The target, an NlpC/P60 family protein from an Actinomycetes bacterium: MAGLPVVTEPLLAGALPAANGIGGRAVAIAAQYLGVPYRWGGASPLSGFDCSGLTMYVYGQLGVPLTHYTGAQLHEGTPVPPEALQPGDLVFFDAGAFGIPGHEGMYIGGGLFIQAPRTGDVVKISSLSRYARRYVGAVRPYA

The starting minibinder, 87 residues long: DYEAALRRKFRAFFEEFYKASEDARNFFRALADGNDEEAEEYLRRLVDSGAIPENGRNQLRAVLRDPEKKEIFLRELREFLREKANQ

Co-folded model of the target and the binder:
Amino acid sequence: MAGLPVVTEPLLAGALPAANGIGGRAVAIAAQYLGVPYRWGGASPLSGFDCSGLTMYVYGQLGVPLTHYTGAQLHEGTPVPPEALQPGDLVFFDAGAFGIPGHEGMYIGGGLFIQAPRTGDVVKISSLSRYARRYVGAVRPYA
Amino acid sequence: DYEAALRRKFRAFFEEFYKASEDARNFFRALADGNDEEAEEYLRRLVDSGAIPENGRNQLRAVLRDPEKKEIFLRELREFLREKANQ
């Protein structure tokens, strides 16, 4: 809750923050799938994505293997405190039962993240501050 | 409402944990069928592999030992599994 980045001005579509390395490449790849429908269990742009399927598919293209499961992805990287978030970091939500986060996305900078949110919706950019009460943590899967 | 919130938390857990591995799916099937000995064996394997943390296992056991919460958990689990069988 405290320390999450706050959007002070809206980021314009198509003007993603500059970022170097694997994280920036992950954001660029993820942005190609904006508008792809959400599908539970989905892990491809043809069939649709769920939250962990999107992150797995994107990072898989960069040679960073992730498991199609939020509980595994929470531990498939180095923990990142909210003040140190960088583009490409995985952000997790909904503490859920039994230590398993219910949802996740990919931070893209400027207080924004990309996600496959829910059935009936599409891959989209969302404000991290609007998810502050649901936030549980972040990991950097390539460092 | 307390019960409704609990059902939503269990459902979210089922949705994610079902994807974790074949052991997770077998754990759910064993629980739903009342095969508690088999379910416990799968749960030990899931903790050992890191699919669920030890504190999560402890919380899950506490739910399954509480008759009221266990009833809610199993009812939601059986409904979830029926939905997946129809997909």

The site consists mostly of loops. Binder helix 1 lies against target W40, Y69, T70 and I100, while side chains from helices 1, 4 and 5 surround target F98. Every structure, gain and loss here is a computational estimate, not a measurement. Each mutant carries substitutions in the binder and is compared with the incumbent, the best design so far.

## Mutant 1

Would F10->L/K19->R/A51->G/F73->P hurt the binder's grip? Prediction: yes, it would weaken binding severely.

In the starting design, binder F10 and F73 touch target F98, K19 forms a salt bridge with target D50, and the A51 backbone hydrogen-bonds to target Y69. The mutant cannot be placed reliably. Proline may disrupt helix 5, but its effect is not isolated.

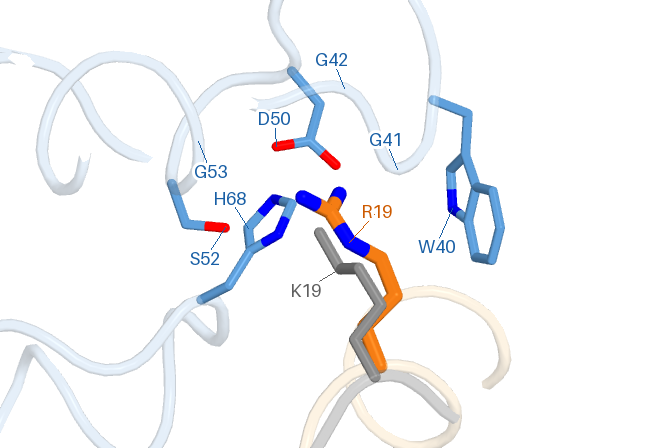
K19->R, overlaid on the earlier pose near target W40, D50 and S52, with the old side chain gray, the new orange and target residues blue. In every panel, a dashed line is a polar contact in that particular model; the text follows the consensus of the predictions, so the two can differ.

## Mutant 2

What's the binding outcome of E15->D/E16->I/F17->D/K19->Q? Prediction: a large reduction.

The original residues engage target W40, D50, Y69 and T70, among others. No dependable complex emerges, plausibly because helix 1 gives up hydrogen-bonding groups, an aromatic ring and a positive charge together.

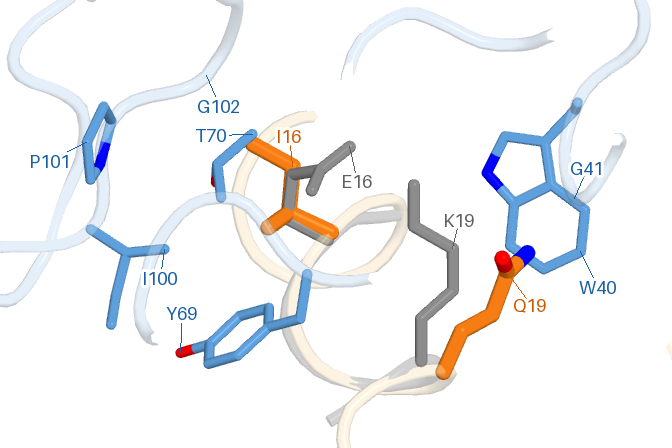
E16->I/K19->Q, overlaid on the earlier pose near target W40, Y69 and T70.

## Mutant 3

Does K9->I/K19->E/A51->S/F73->E impair binding? Prediction: yes, badly.

The mutant's position is uncertain, so we can only reason from the old contacts. Glutamate at binder position 19 might repel target D50, and at 73 it would bring a charge against the hydrophobic ring of target F98.

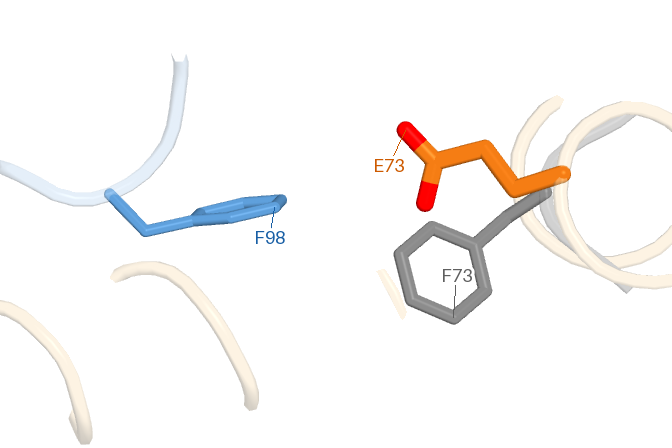
F73->E, overlaid on the earlier pose beside target F98.

## Mutant 4

Can you tell whether F10->V/K19->T/P53->L/Q59->M damages the interface? Prediction: yes, binding likely suffers greatly.

No convincing arrangement is found. Threonine cannot keep the salt bridge to target D50, nor can methionine reproduce binder Q59's hydrogen bond to the target F98 backbone. Either loss could contribute.

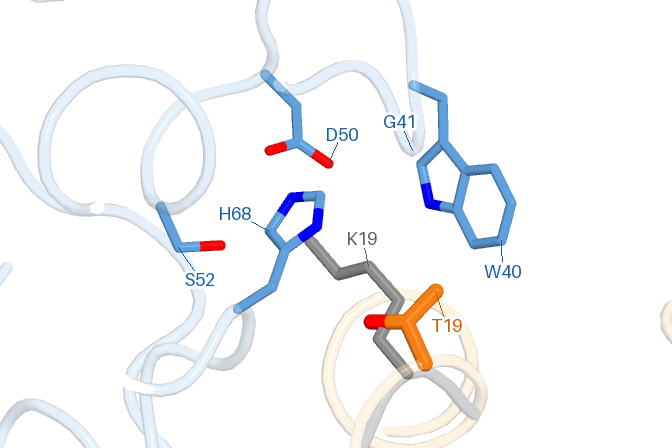
K19->T, overlaid on the earlier pose near target W40, D50 and S52.

## Mutant 5

True or false: E16->Q would outperform the incumbent. Prediction: true, it would bind better.

Binder E16 hydrogen-bonds to both the side chain and backbone of target T70. Glutamine keeps the first bond, trades the second for one to the target G102 backbone, and also touches target I100. Its amide can donate as well as accept hydrogen bonds, which may suit this spot better than a charged carboxylate. This mutant becomes the incumbent.

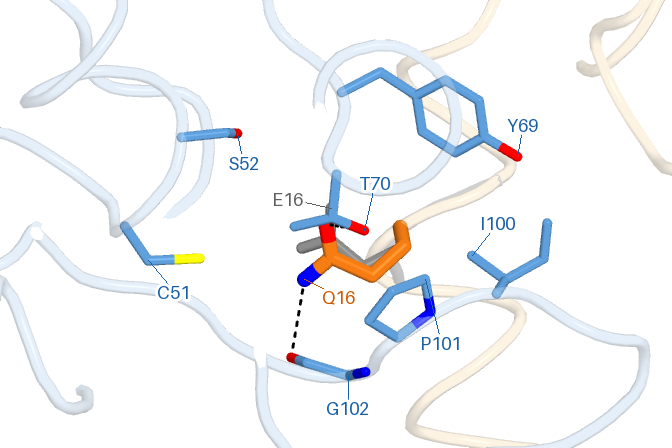
E16->Q among target Y69, T70, I100 and G102.

## Mutant 6

We need a binder at least as good as the incumbent. Does A20->V clear that bar? Prediction: no, it falls far short.

Both side chains rest against target Y69, but with valine, packing is lost between binder K9 and target A97, and between binder E15 and target W40. The extra bulk may nudge helix 1 out of position.

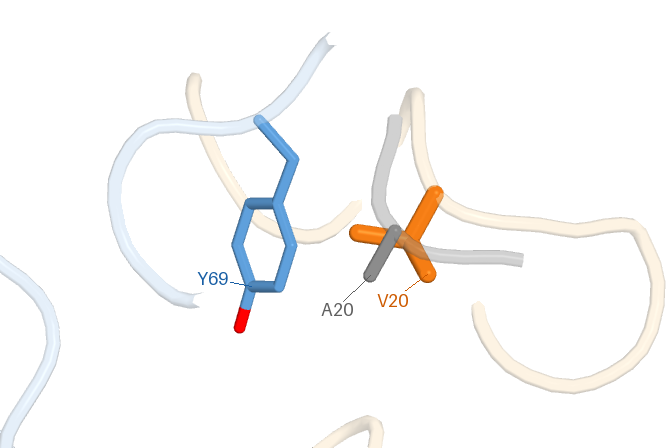
A20->V beside target Y69.

## Mutant 7

Would E15->R/F17->L/A20->V/Q59->Y loosen the binder's hold? Prediction: yes, drastically.

These positions normally meet target W40, Y69 and F98, so all three aromatic contacts change at once. A20->V is already unfavorable alone, but without a trustworthy structure the blame cannot be divided.

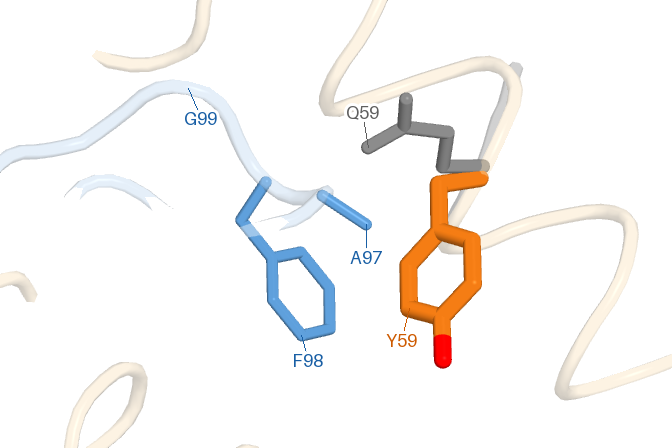
Q59->Y near target A97, F98 and G99.

## Mutant 8

What happens to binding with K19->R/I52->S/L60->Q/K84->P? Prediction: a steep drop.

Binder K19 and K84 lie against target W40, while L60 and, marginally, I52 meet target F98. The mutant has no well-defined placement. Polar groups in a hydrophobic patch and proline in a helix are both plausible causes.

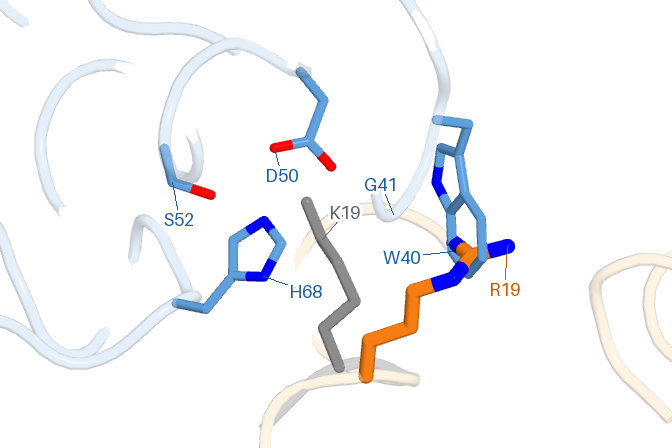
K19->R, overlaid on the earlier pose near target W40, D50 and S52.

## Mutant 9

Does F10->Y/K19->R/Q59->K/V63->M impair binding? Prediction: yes, binding is impaired.

Arginine keeps the contact with target W40 and the salt bridge to target D50, but loses the hydrogen bond to target S52. Binder K59 lacks glutamine's bond to the target F98 backbone, and binder Q16 stops packing against target Y69 and T70. New contacts with target A97 and I100 apparently do not compensate.

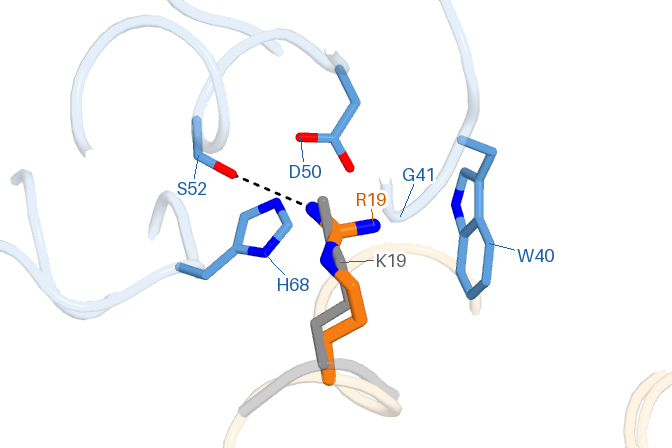
K19->R beside target W40, D50 and S52.

## Mutant 10

Can you say whether L60->V harms the interface? Prediction: yes, binding likely suffers heavily.

Valine still touches target F98, as leucine does, but binder F10 no longer reaches that ring. In this incumbent, the substitution seems to rearrange the surrounding pocket.

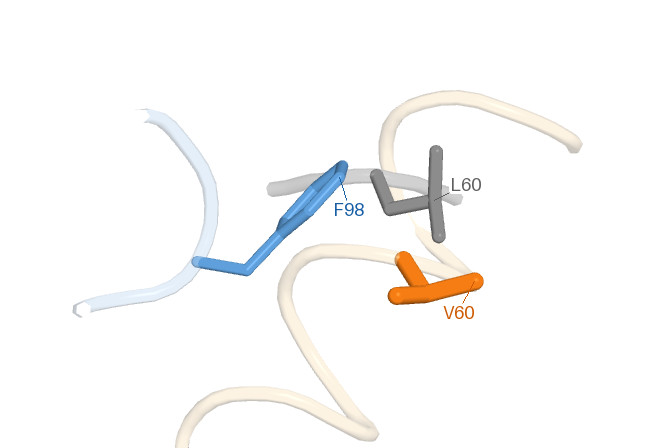
L60->V beside target F98.

## Mutant 11

True or false: K19->V would bind better than the incumbent. Prediction: false, it would underperform by a wide margin.

Valine retains the contact with target W40 but loses lysine's bonds to target D50 and S52. Binder Q16 also loses packing against target Y69 and T70. This single substitution suggests that lysine's charged tip helps anchor helix 1.

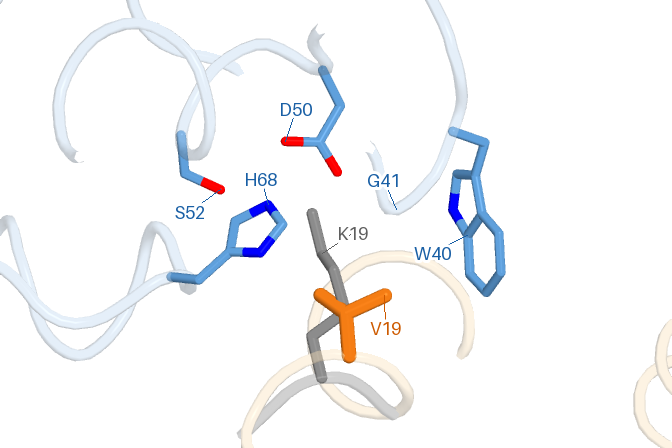
K19->V near target W40, D50 and S52.

## Mutant 12

Does K9->R/E15->A/L60->M/F80->Y at least match the incumbent? Prediction: no, it falls well below it.

Binder K9 rests against target G96 and A97, whereas arginine only grazes that loop. Binder A15 keeps the backbone hydrogen bond to target W40 but loses glutamate's side-chain contacts there. Positions 60 and 80 keep their partners, although that does not clear them.

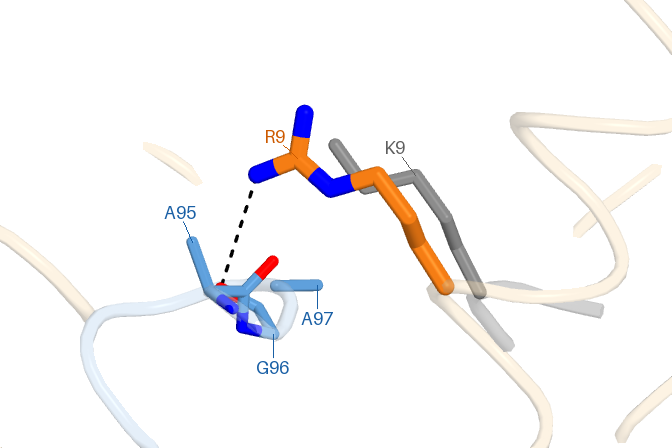
K9->R near target A95, G96 and A97.

## Mutant 13

Would F17->L hurt the binder's grip? Prediction: yes, it would weaken binding.

Leucine still meets target Y69. Binder P53 gains a contact with target G99, while binder K9 loses one with target A97. A flat aromatic ring may simply fit the tyrosine better.

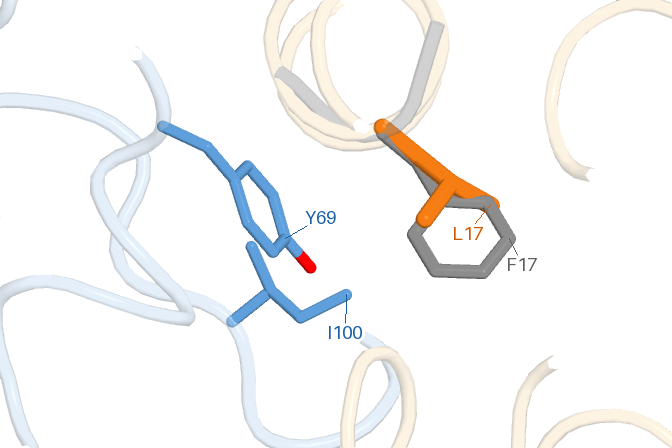
F17->L beside target Y69 and I100.

## Mutant 14

What's the binding outcome of L60->F? Prediction: a large reduction.

Phenylalanine keeps the contact with target F98, and binder F17 gains one with target I100, but binder F10 again loses touch with target F98. A smaller and a larger residue both do this, suggesting that the shape of the whole pocket matters.

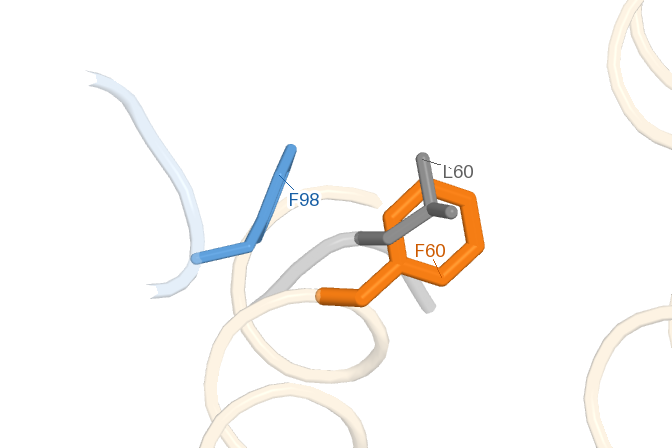
L60->F beside target F98.

## Mutant 15

Does F17->I impair binding? Prediction: yes, severely.

Isoleucine adds target I100 to the existing contact with target Y69. However, packing is lost between binder Q16 and target G102, and between binder K9 and target A97. Branching next to the backbone may disturb the helix more than leucine does.

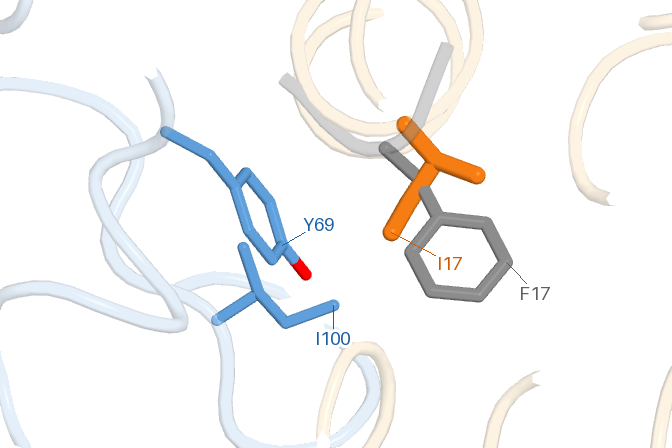
F17->I beside target Y69 and I100.

## Mutant 16

Can you tell whether K9->E/A12->N/N55->K/L60->V damages the interface? Prediction: no, it likely benefits binding greatly.

Where lysine only leaned on target G96 and A97, binder E9 hydrogen-bonds to the target A97 backbone and touches target F98. From positions with no steady contact before, binder K55 reaches target G99 and binder N12 brushes target D94. Binder V60 stays against target F98.

Elsewhere, binder F17 and I52 gain contact with target I100, and binder P53 with target G99, while target F98 loses its hydrogen bond from binder Q59 and its contact with binder V63. The binder appears to settle differently around this loop, which may explain how it accommodates a valine that is harmful alone. No substitution can take sole credit, and all four pass into the new incumbent.

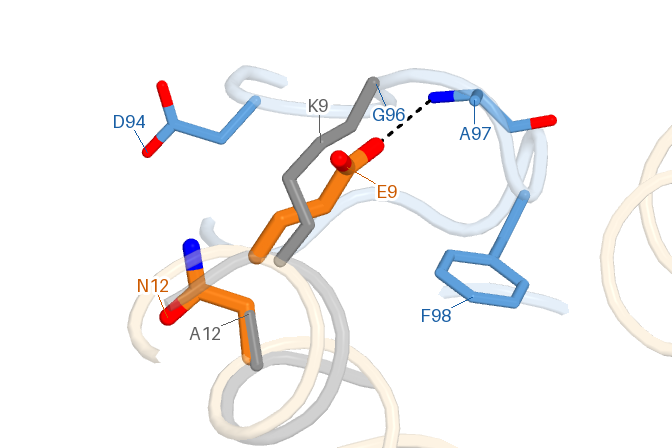
K9->E/A12->N near target D94, G96, A97 and F98.

## Mutant 17

True or false: E9->M would outperform the incumbent. Prediction: false, it would bind far less well.

Methionine still touches target F98 but loses the hydrogen bond to the target A97 backbone, and binder F73 parts from target F98. Glutamate probably helps hold this loop in place.

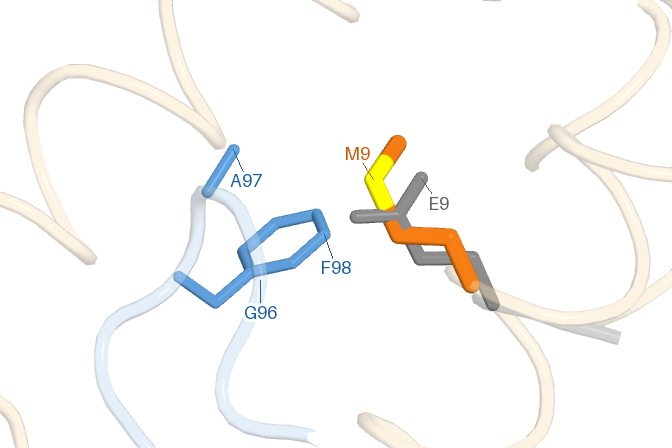
E9->M near target G96, A97 and F98.

## What this target wants

The best design is mutant 16, which carries K9->E/A12->N/E16->Q/N55->K/L60->V relative to the start. It is predicted to bind far better than the starting design, and its interface is modelled with confidence.

Its sequence: DYEAALRREFRNFFEQFYKASEDARNFFRALADGNDEEAEEYLRRLVDSGAIPEKGRNQVRAVLRDPEKKEIFLRELREFLREKANQ

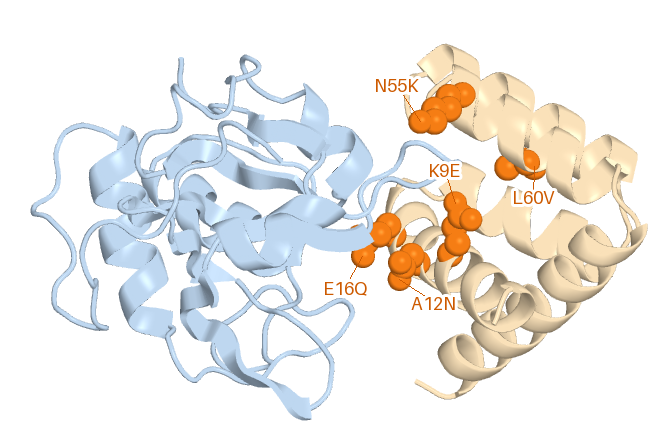
The final complex, with the target pale blue, the binder pale orange and side chains that differ from the start as orange spheres.

The predictions favor three polar anchors on binder helix 1: glutamate at 9 for the target A97 backbone, glutamine at 16 for target T70 and G102, and lysine at 19 for target D50 and S52. Against target Y69, they favor phenylalanine at binder position 17 and a small alanine at 20.

The best design also surrounds target F98 with binder F10, F13, Q59, V60 and F73, covers target G99 and I100 with binder I52, P53 and K55, and flanks target W40 with binder E15, Y18 and K84. Apart from position 60, none of these is tested alone, so their individual importance is less certain.

The predictions argue against hydrophobic replacements at binder positions 9 and 19, aliphatic ones at 17 and extra bulk at 20. Helical prolines and polar replacements in the pocket for target F98 are suspect too, though they appear only in combinations. Position 60 is best chosen in context, since the valine that is costly alone belongs to the most favored design.